An antibody against this site on the bacterial ribonuclease VapC had a mixed surface to match. Its helices presented tryptophan and tyrosine rings among charged side chains, and its loops added several carboxylates. Covering the rings meant displacing water without leaving the neighboring charges unpaired.

Target sequence: MIGLDTNVLARYYVADTADAESARQREAARRLIDSGAPLAVSKTALLELEWVMRGYYEFDPGRILRALRHLLALPYVEIEDRAAVEAALSHYESGLDFADAMHHAAYRQCRAMATFDDRRFARRAKRMGLTPPVVQPT

Starting antibody Fv: VH: QVQLVQSGAEVKKPGASVKVSCKASGYTFRLPILHWVRQAPGQGLEWMGEIFLLLNVINYNEKFNTRVTMTRDTSTSTVYMELSSLRSEDTAVYYCVLTIFSLSGRKSDYWGQGTTVTVSS VL: DIQLTQSPSFLSASVGDRVTITCSASTSGNKLEWYQQKPGKAPKLLIYTADKLESGVPSRFSGSGSGTEFTLTISSLQPEDFATYYCHQSRAGSSTFGQGTKLEIK

Predicted structure:
Amino acid sequence: MIGLDTNVLARYYVADTADAESARQREAARRLIDSGAPLAVSKTALLELEWVMRGYYEFDPGRILRALRHLLALPYVEIEDRAAVEAALSHYESGLDFADAMHHAAYRQCRAMATFDDRRFARRAKRMGLTPPVVQPT
Amino acid sequence: QVQLVQSGAEVKKPGASVKVSCKASGYTFRLPILHWVRQAPGQGLEWMGEIFLLLNVINYNEKFNTRVTMTRDTSTSTVYMELSSLRSEDTAVYYCVLTIFSLSGRKSDYWGQGTTVTVSS
Amino acid sequence: DIQLTQSPSFLSASVGDRVTITCSASTSGNKLEWYQQKPGKAPKLLIYTADKLESGVPSRFSGSGSGTEFTLTISSLQPEDFATYYCHQSRAGSSTFGQGTKLEIK
């Protein structure tokens, strides 16, 4: 089983081949991910990949969501905490920030998620009916 | 404790080249972008180019594309900017700038101390 | 590519004044930053993503705007705020600074 780092995932999902090394790395990433070999993807790699696509390359959320769902759909890819990641993708599609969605989903068995984050996240979580509730420490 | 330490001041003649180094330490790099920015005496800030360190993707300001080369030595955590065919208008302070993004979207900038390059006959 | 025009280029004001600086971009986007620079010093980030305040920056600074028009506001000018201010916009692999606004004591 081979763990995938963010730069391998980014080469696979982002066509940025400005030089020969970039093109070579993209082809190597494509061969590995399309090989059918057992692969693993961590939650931190998923968080970084979304940022690369959204933050650096400015892909729209629909394109990002399609890439992440394609990755989760590969039968030979093991996703860390898949149930939480799938819940987070659903909330991301509904407009929640991906990092917020991933963190919140990781705490689904807790009675509450505490954050100093702005009221935007807490208000969205309440409006969406998310459990556990999001609270601010006092 | 992010620290960017640049190489020392340089005096060059027109037509020469200069290579400025920037060593970055005290950080965990996952999603950093390293930029080079210069400022001529009494003038504004001018972006020269960047390296997206995760993918080693380099982009230059087209004004400098034929004269500027950026390289990286990952073993020493050092980035280099080389400017060739120097002219008197290249006299400036050259900064390396590290931008780090948290996964929550918070941005942090770290500026090197600056390297003064003087081009005079 | 990206062109940024700041207005005004020079501004004279008194301590306690409300000061507004504008930045017009040729390309729409929200990757807009504001920097403060004092003589002999490297620039300091004040605002990122058009309206988000950097850690440690006084709350009298605020940013607003979207699309191609952006504003930096200092609600009550302090003696330490006399400096040159730059807007900066980035796109994937491209970046530019505005020409700067020098804020001087009246």
């Amino acid at each position: 089983m081979i763990g995938l780092d963010t730069n391998v995932l980014a080469r696979y999902y982002v066509a940025d081949t400005a030089d020969a090394e970039s093109a070579r790395q993209r082809e190597a990433a494509r061969r590995l991910i399309d090989s059918g070999a057992p692969l693993a993807v961590s939650k931190t790699a998923l968080l970084e990949l979304e940022w690369v696509m959204r933050g650096y390359y400015e892909f729209d959320p629909g394109r990002i969501l399609r890439a992440l769902r394609h990755l989760l759909a590969l039968p030979y890819v093991e996703i860390e905490d898949r149930a939480a990641v799938e819940a987070a993708l659903s909330h991301y599609e509904s407009g929640l920030d991906f990092a917020d969605a991933m963190h919140h989903a990781a705490y689904r068995q807790c009675r509450a998620m505490a954050t100093f984050d702005d009221r935007r996240f807490a208000r969205r979580a309440k409006r969406m009916g998310l459990t556990p509730p999001v609270v601010q420490p006092t | 404790q992010v620290q960017l330490v640049q190489s020392g001041a340089e005096v060059k003649k027109p037509g020469a080249s200069v290579k400025v180094s920037c060593k970055a330490s005290g950080y965990t790099f996952r999603l950093p972008i390293l930029h080079w920015v210069r400022q001529a005496p009494g003038q504004g800030l001018e972006w020269m180019g960047e390296i997206f360190l995760l993918l080693n993707v380099i982009n230059y300001n087209e004004k400098f594309n034929t004269r500027v080369t950026m390289t990286r030595d990952t073993s020493t955590s050092t980035v280099y900017m080389e400017l060739s065919s120097l002219r008197s208008e290249d006299t400036a302070v050259y900064y390396c700038v590290l931008t780090i993004f948290s996964l929550s979207g918070r941005k942090s900038d770290y500026w090197g101390q600056g390297t003064t390059v003087t081009v005079s006959s | 590519d990206i062109q940024l025009t700041q207005s005004p280029s020079f501004l004279s004001a008194s301590v306690g004044d409300r000061v507004t600086i504008t930045c017009s971009a040729s390309t729409s986007g929200n990757k807009l930053e504001w920097y403060q620079q004092k003589p002999g010093k490297a620039p300091k980030l004040l605002i990122y993503t058009a309206d988000k305040l950097e850690s440690g920056v006084p709350s009298r600074f605020s940013g607003s705007g979207s699309g191609t028009e952006f504003t930096l506001t200092i609600s009550s000018l302090q003696p330490e705020d006399f400096a040159t201010y730059y807007c900066h916009q980035s796109r994937a692999g491209s970046s530019t600074f505005g020409q700067g606004t020098k804020l001087e004591i009246k």

All structures and binding outcomes here were computed, and none was tested by experiment. Residues are numbered sequentially along each chain; antibody residues are marked heavy-chain or light-chain. Each trial was compared with the parent, the best design up to that point.

Trial 1 combined heavy-chain R30->H, L55->Y and S102->M. R30 had formed salt bridges with target D5 and E48, L55 had rested against target N7 and A10 with a backbone hydrogen bond to R11, and S102 had grazed target W51. Predicted affinity was far lower. The variant could not be placed reliably, so its contacts were unknown. Histidine's shorter reach and weaker charge, or tyrosine's bulk, may have contributed.

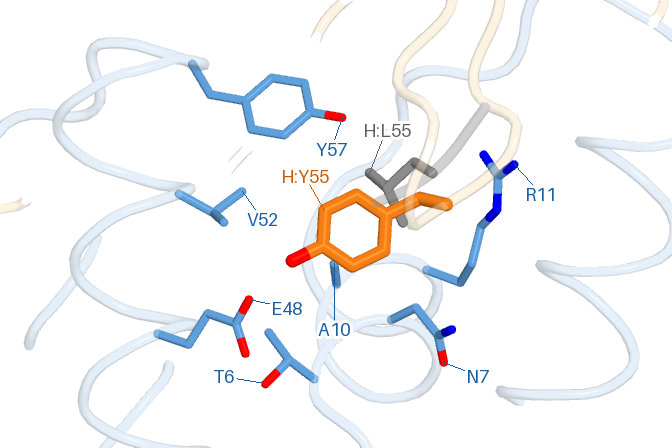
Heavy-chain L55->Y near target N7, A10 and R11, with the old side chain gray, the new one orange and target residues blue. In every panel, a dashed line is a polar contact in that particular model; the text goes by what most predictions agree on, which may be fewer bonds.

Trial 2 made heavy-chain L31->P, at a contact with target W51, and L55->N, beside target N7, A10 and R11. The result was a much poorer predicted binder, with no dependable bound structure. Proline could have distorted CDR-H1, while asparagine put a polar amide where a hydrocarbon had fitted.

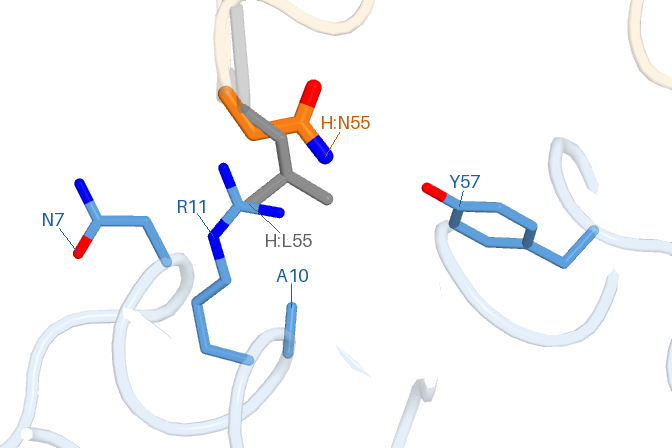
Heavy-chain L55->N, overlaid on the parent's pose, near target N7, A10 and R11.

Trial 3 joined heavy-chain R30->N, at the salt bridges to target D5 and E48, with light-chain S90->Y and A92->F. S90 had skimmed target E58; A92 had touched target Y57 and made a backbone hydrogen bond to E58. The set was predicted to diminish binding. Heavy-chain N30 hydrogen-bonded only to E48. Light-chain Y90 brushed target Y56 and F92 met Y56 and Y57, but the backbone bond disappeared, as did light-chain R91's salt bridge to E58. Added aromatic contact apparently did not repay the lost polar interactions.

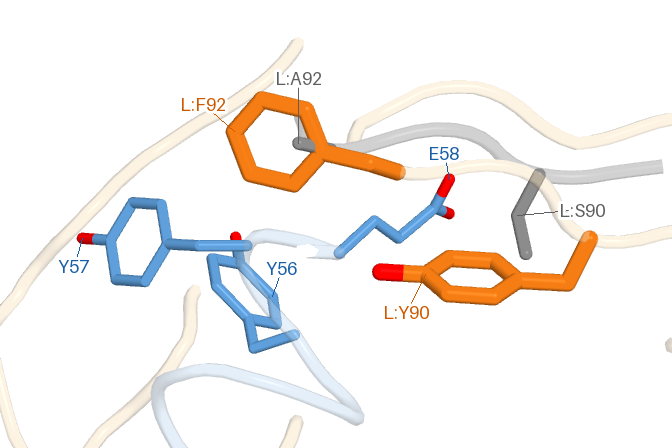
Light-chain A92->F and S90->Y near target Y56, Y57 and E58.

Trial 4 paired heavy-chain L55->Y, next to target N7 and A10, with F101->M, whose original ring lay against target W51. Predicted affinity fell sharply, and the binding geometry was uncertain. Crowding by tyrosine and removal of an aromatic partner for W51 were both plausible causes.

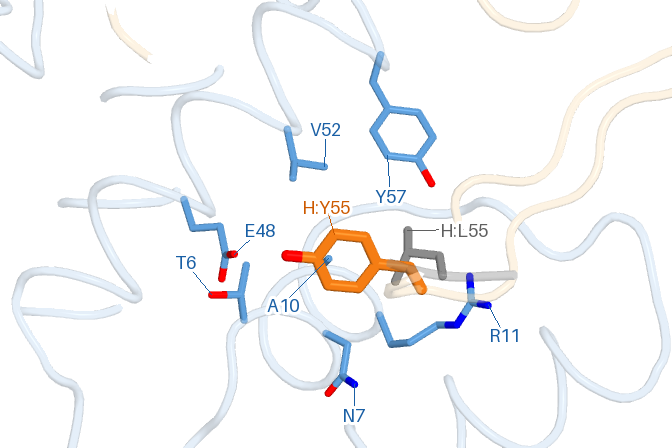
Heavy-chain L55->Y among target T6, N7, A10, R11 and V52.

Trial 5 introduced heavy-chain F52->Y and light-chain R91->H. The phenylalanine had spanned target W51, V52 and Y56, and the arginine had paired with target E58. This was a poorer predicted binder. Heavy-chain Y52 retained only Y56, and light-chain H91 scarcely reached E58. The added hydroxyl may have shifted the ring off a nonpolar patch, though the missing salt bridge could also have mattered.

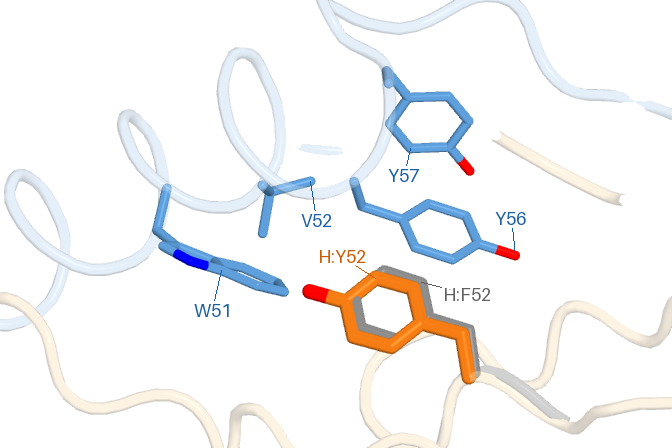
Heavy-chain F52->Y beside target W51, V52, Y56 and Y57.

Trial 6 comprised heavy-chain F29->S, V57->L and T99->V. Only V57 had a steady target contact, with D16. Predicted affinity was higher, and all three substitutions passed into the new parent. L57 kept D16 and also reached target Y56, which light-chain A92 now touched too; S29 and V99 stayed out of contact. Heavy-chain L55 lost target A10, and light-chain R91 lost its salt bridge to target E58. Better coverage of Y56 was a likely benefit, but indirect effects of the other two substitutions could not be excluded.

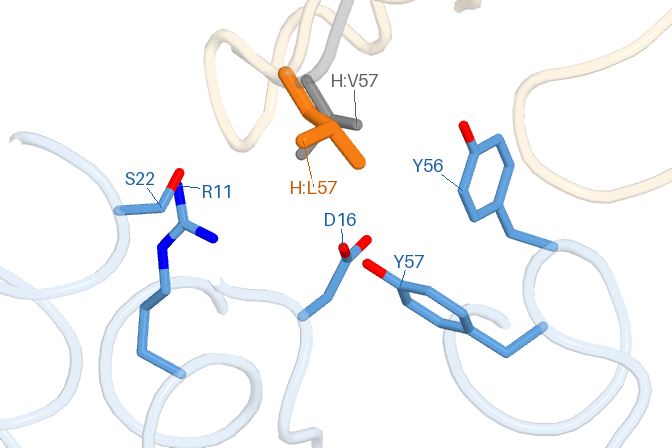
Heavy-chain V57->L near target R11, D16, Y56 and Y57.

Trial 7 tested heavy-chain R30->L and L55->T. R30 had bridged target D5 and E48, while L55 in this parent lay against target N7 and Y57 and bonded to R11 through backbone. The pair was predicted to diminish binding greatly. No trustworthy complex emerged. Leucine could not pair with carboxylates, and threonine probably filled the space at position 55 poorly.

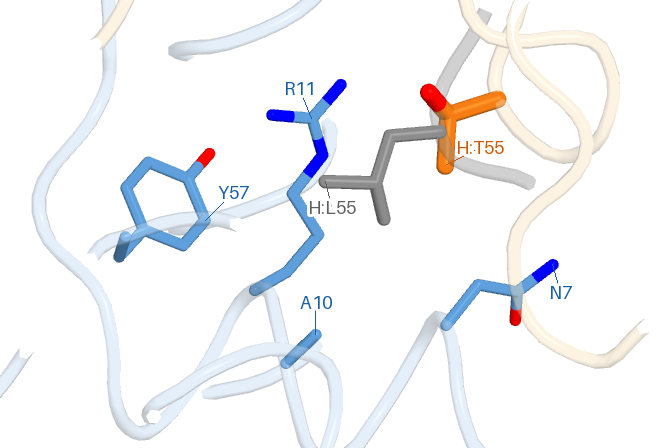
Heavy-chain L55->T, overlaid on the parent's pose, near target N7, A10, R11 and Y57.

Trial 8 made heavy-chain P32->A and light-chain G29->S, at positions with no consistent target contact. The variant was a better predicted binder and became the parent, carrying both forward. Light-chain S29 lightly touched target E58 and heavy-chain A32 still touched nothing on the target. Heavy-chain L55 regained target A10, while L54 left target N7. These small shifts did not explain the gain; replacing proline and glycine may have changed the loops' preferred shapes.

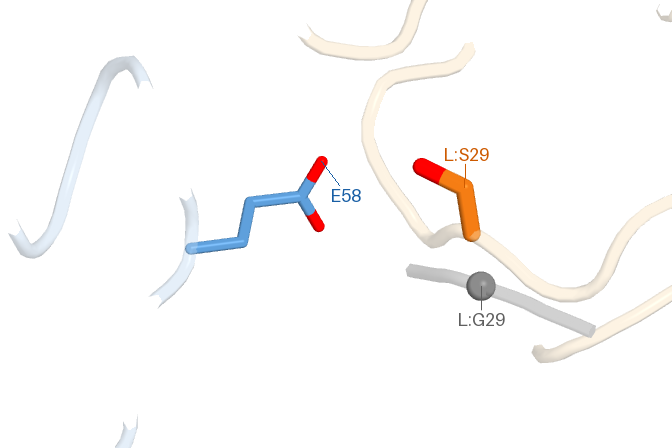
Light-chain G29->S near target E58.

Trial 9 combined heavy-chain F101->Y, against target W51, with light-chain L32->F and R91->K. L32 had no steady target contact, and R91 now only grazed target E58. Predicted affinity was about the same, so the parent was kept. Each new residue behaved much like the old one, with tyrosine preserving a ring against W51. Heavy-chain L103's backbone hydrogen bond to target R54 and light-chain K31's salt bridge to E58 were lost without an evident net cost.

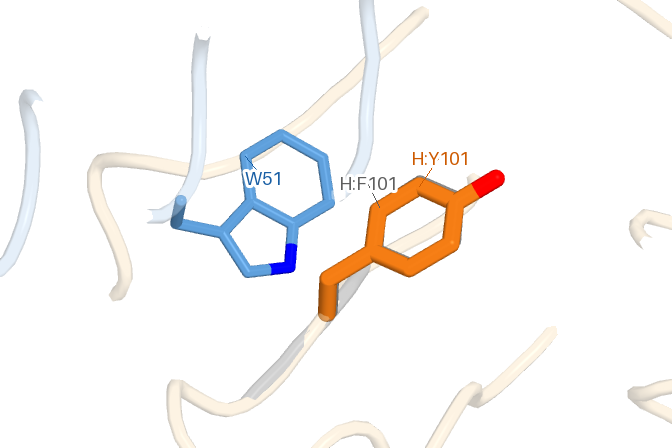
Heavy-chain F101->Y beside target W51.

Trial 10 used heavy-chain L55->M and F101->L, where the old residues had contacted target N7, A10 and R11, and target W51, respectively. Predicted affinity was much lower. M55 still touched all of leucine's partners but lacked the backbone hydrogen bond to R11, and L101 still met W51. Staying hydrophobic was evidently not enough: leucine's branched shape at 55, a flat ring at 101, or both may have been needed.

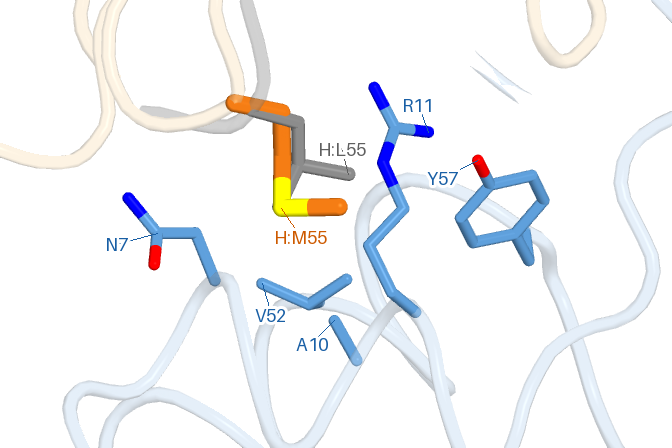
Heavy-chain L55->M near target N7, A10, R11, V52 and Y57.

Trial 11 brought together heavy-chain R30->T and F52->V with light-chain R91->H. The old residues had, in order, bridged target D5 and E48, covered target W51, V52 and Y56, and brushed target E58. The combination was predicted to diminish binding. Heavy-chain T30 made a hydrogen bond to E48 alone, heavy-chain V52 reached only Y56, and light-chain H91 remained marginal. Heavy-chain L55 shifted from target A10 to target V52, and L57 lost target D16. Neither smaller heavy-chain residue seemed able to span its predecessor's partners.

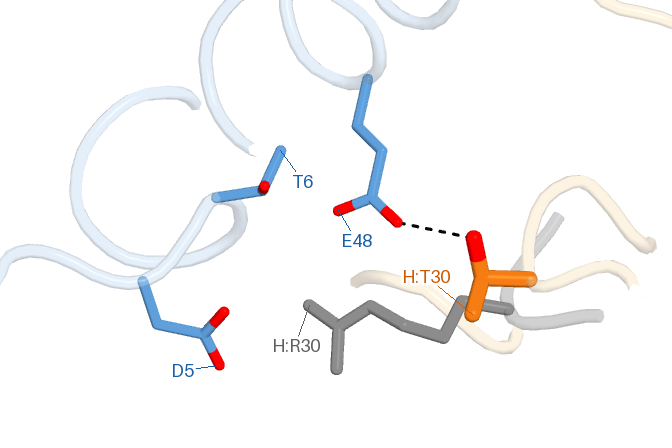
Heavy-chain R30->T near target D5, T6 and E48.

Trial 12 tried heavy-chain N56->D and F101->Y with light-chain S94->L. N56 had made glancing contact with target R11, F101 had lain against target W51, and S94 had no regular partner. The variant was neither a better nor a poorer predicted binder, and was not adopted. Contacts were essentially unchanged. Heavy-chain D56 formed no salt bridge with R11, suggesting that a nearby opposite charge offered little without suitable geometry.

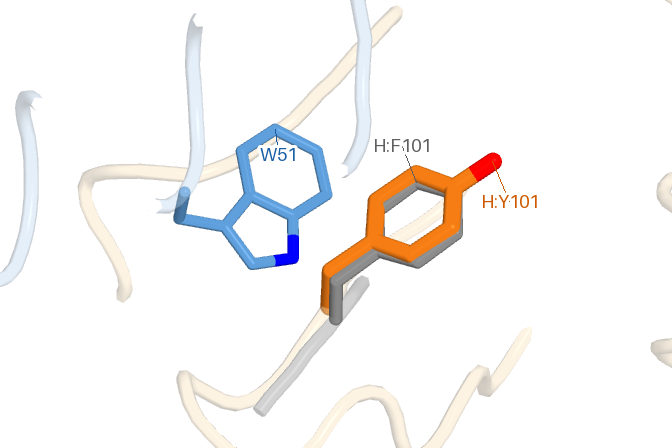
Heavy-chain F101->Y next to target W51.

Trial 13 made heavy-chain I33->L and F52->E with light-chain G93->L. All three had engaged target Y56, G93 through a backbone hydrogen bond, and F52 had also covered target W51 and V52. Predicted affinity dropped steeply. The replacements all touched Y56, and heavy-chain N59 gained a hydrogen bond to it. However, heavy-chain E52 lost W51 and V52, and light-chain K31 and position 93 lost their hydrogen bonds to Y56. A carboxylate beside a nonpolar patch was probably costly, and leucine may not have suited the backbone shape that glycine allowed.

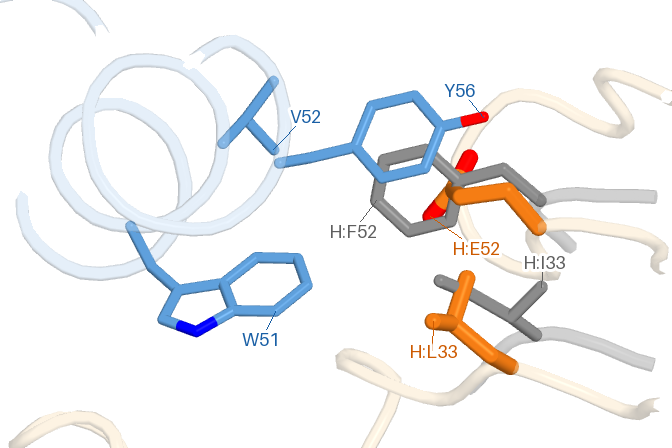
Heavy-chain F52->E and I33->L near target W51, V52 and Y56.

Trial 14 changed CDR-H1 with heavy-chain R30->L, L31->F and I33->F. These positions had engaged target D5 and E48, W51, and Y56, respectively. It gave a far poorer predicted binder. The new rings kept their positions' partners, with F31 adding E48 and F33 adding W51, but L30 hardly met E48. Heavy-chain L54 lost target T6, and L103 lost its backbone bond to target R54. Bulky hydrophobic groups near an unpaired carboxylate likely cost more than the extra contact returned.

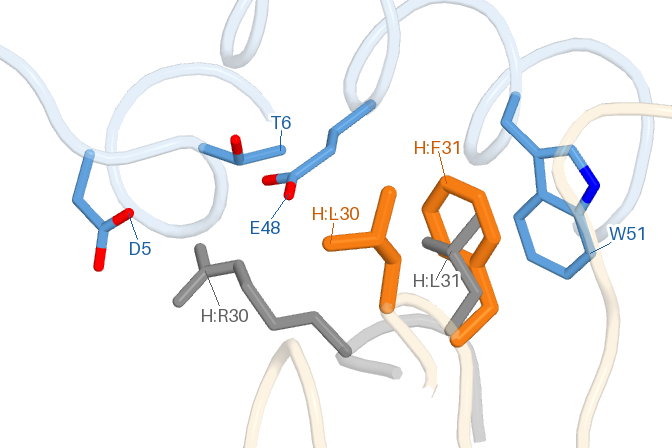
Heavy-chain R30->L and L31->F near target D5, T6, E48 and W51.

The best design overall came from trial 8 and carried heavy-chain F29->S, P32->A, V57->L and T99->V with light-chain G29->S. Its predicted affinity was far higher than the starting antibody's, and its interface was modelled with confidence.

Final antibody Fv: VH: QVQLVQSGAEVKKPGASVKVSCKASGYTSRLAILHWVRQAPGQGLEWMGEIFLLLNLINYNEKFNTRVTMTRDTSTSTVYMELSSLRSEDTAVYYCVLVIFSLSGRKSDYWGQGTTVTVSS VL: DIQLTQSPSFLSASVGDRVTITCSASTSSNKLEWYQQKPGKAPKLLIYTADKLESGVPSRFSGSGSGTEFTLTISSLQPEDFATYYCHQSRAGSSTFGQGTKLEIK

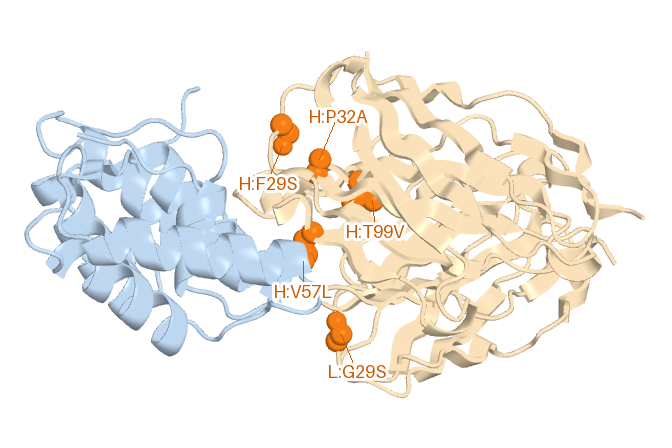
The final complex, with the target pale blue, the antibody pale orange and side chains that differ from the start shown as orange spheres.

The predictions favored a long cation, arginine, at heavy-chain 30 to pair with target D5 and E48, and leucine at heavy-chain 55 beside target N7, A10 and R11. They favored phenylalanine at heavy-chain 52 across target W51, V52 and Y56, and phenylalanine or tyrosine at heavy-chain 101 against W51. In the best model, heavy-chain L31, I33 and L57 added aliphatic cover to W51 and Y56, and heavy-chain E50 hydrogen-bonded to Y56. Light-chain K31 and the small A92 and G93 held the target's G55 to E58 stretch, whereas light-chain R91's salt bridge appeared dispensable.

Because substitutions always came in groups, these preferences remained inferences. The predictions argued against removing the charge at heavy-chain 30, replacing heavy-chain L55 or F52, giving up the ring at heavy-chain 101, or adding bulk at light-chain 92 and 93. They favored keeping those residues and adjusting the positions around them.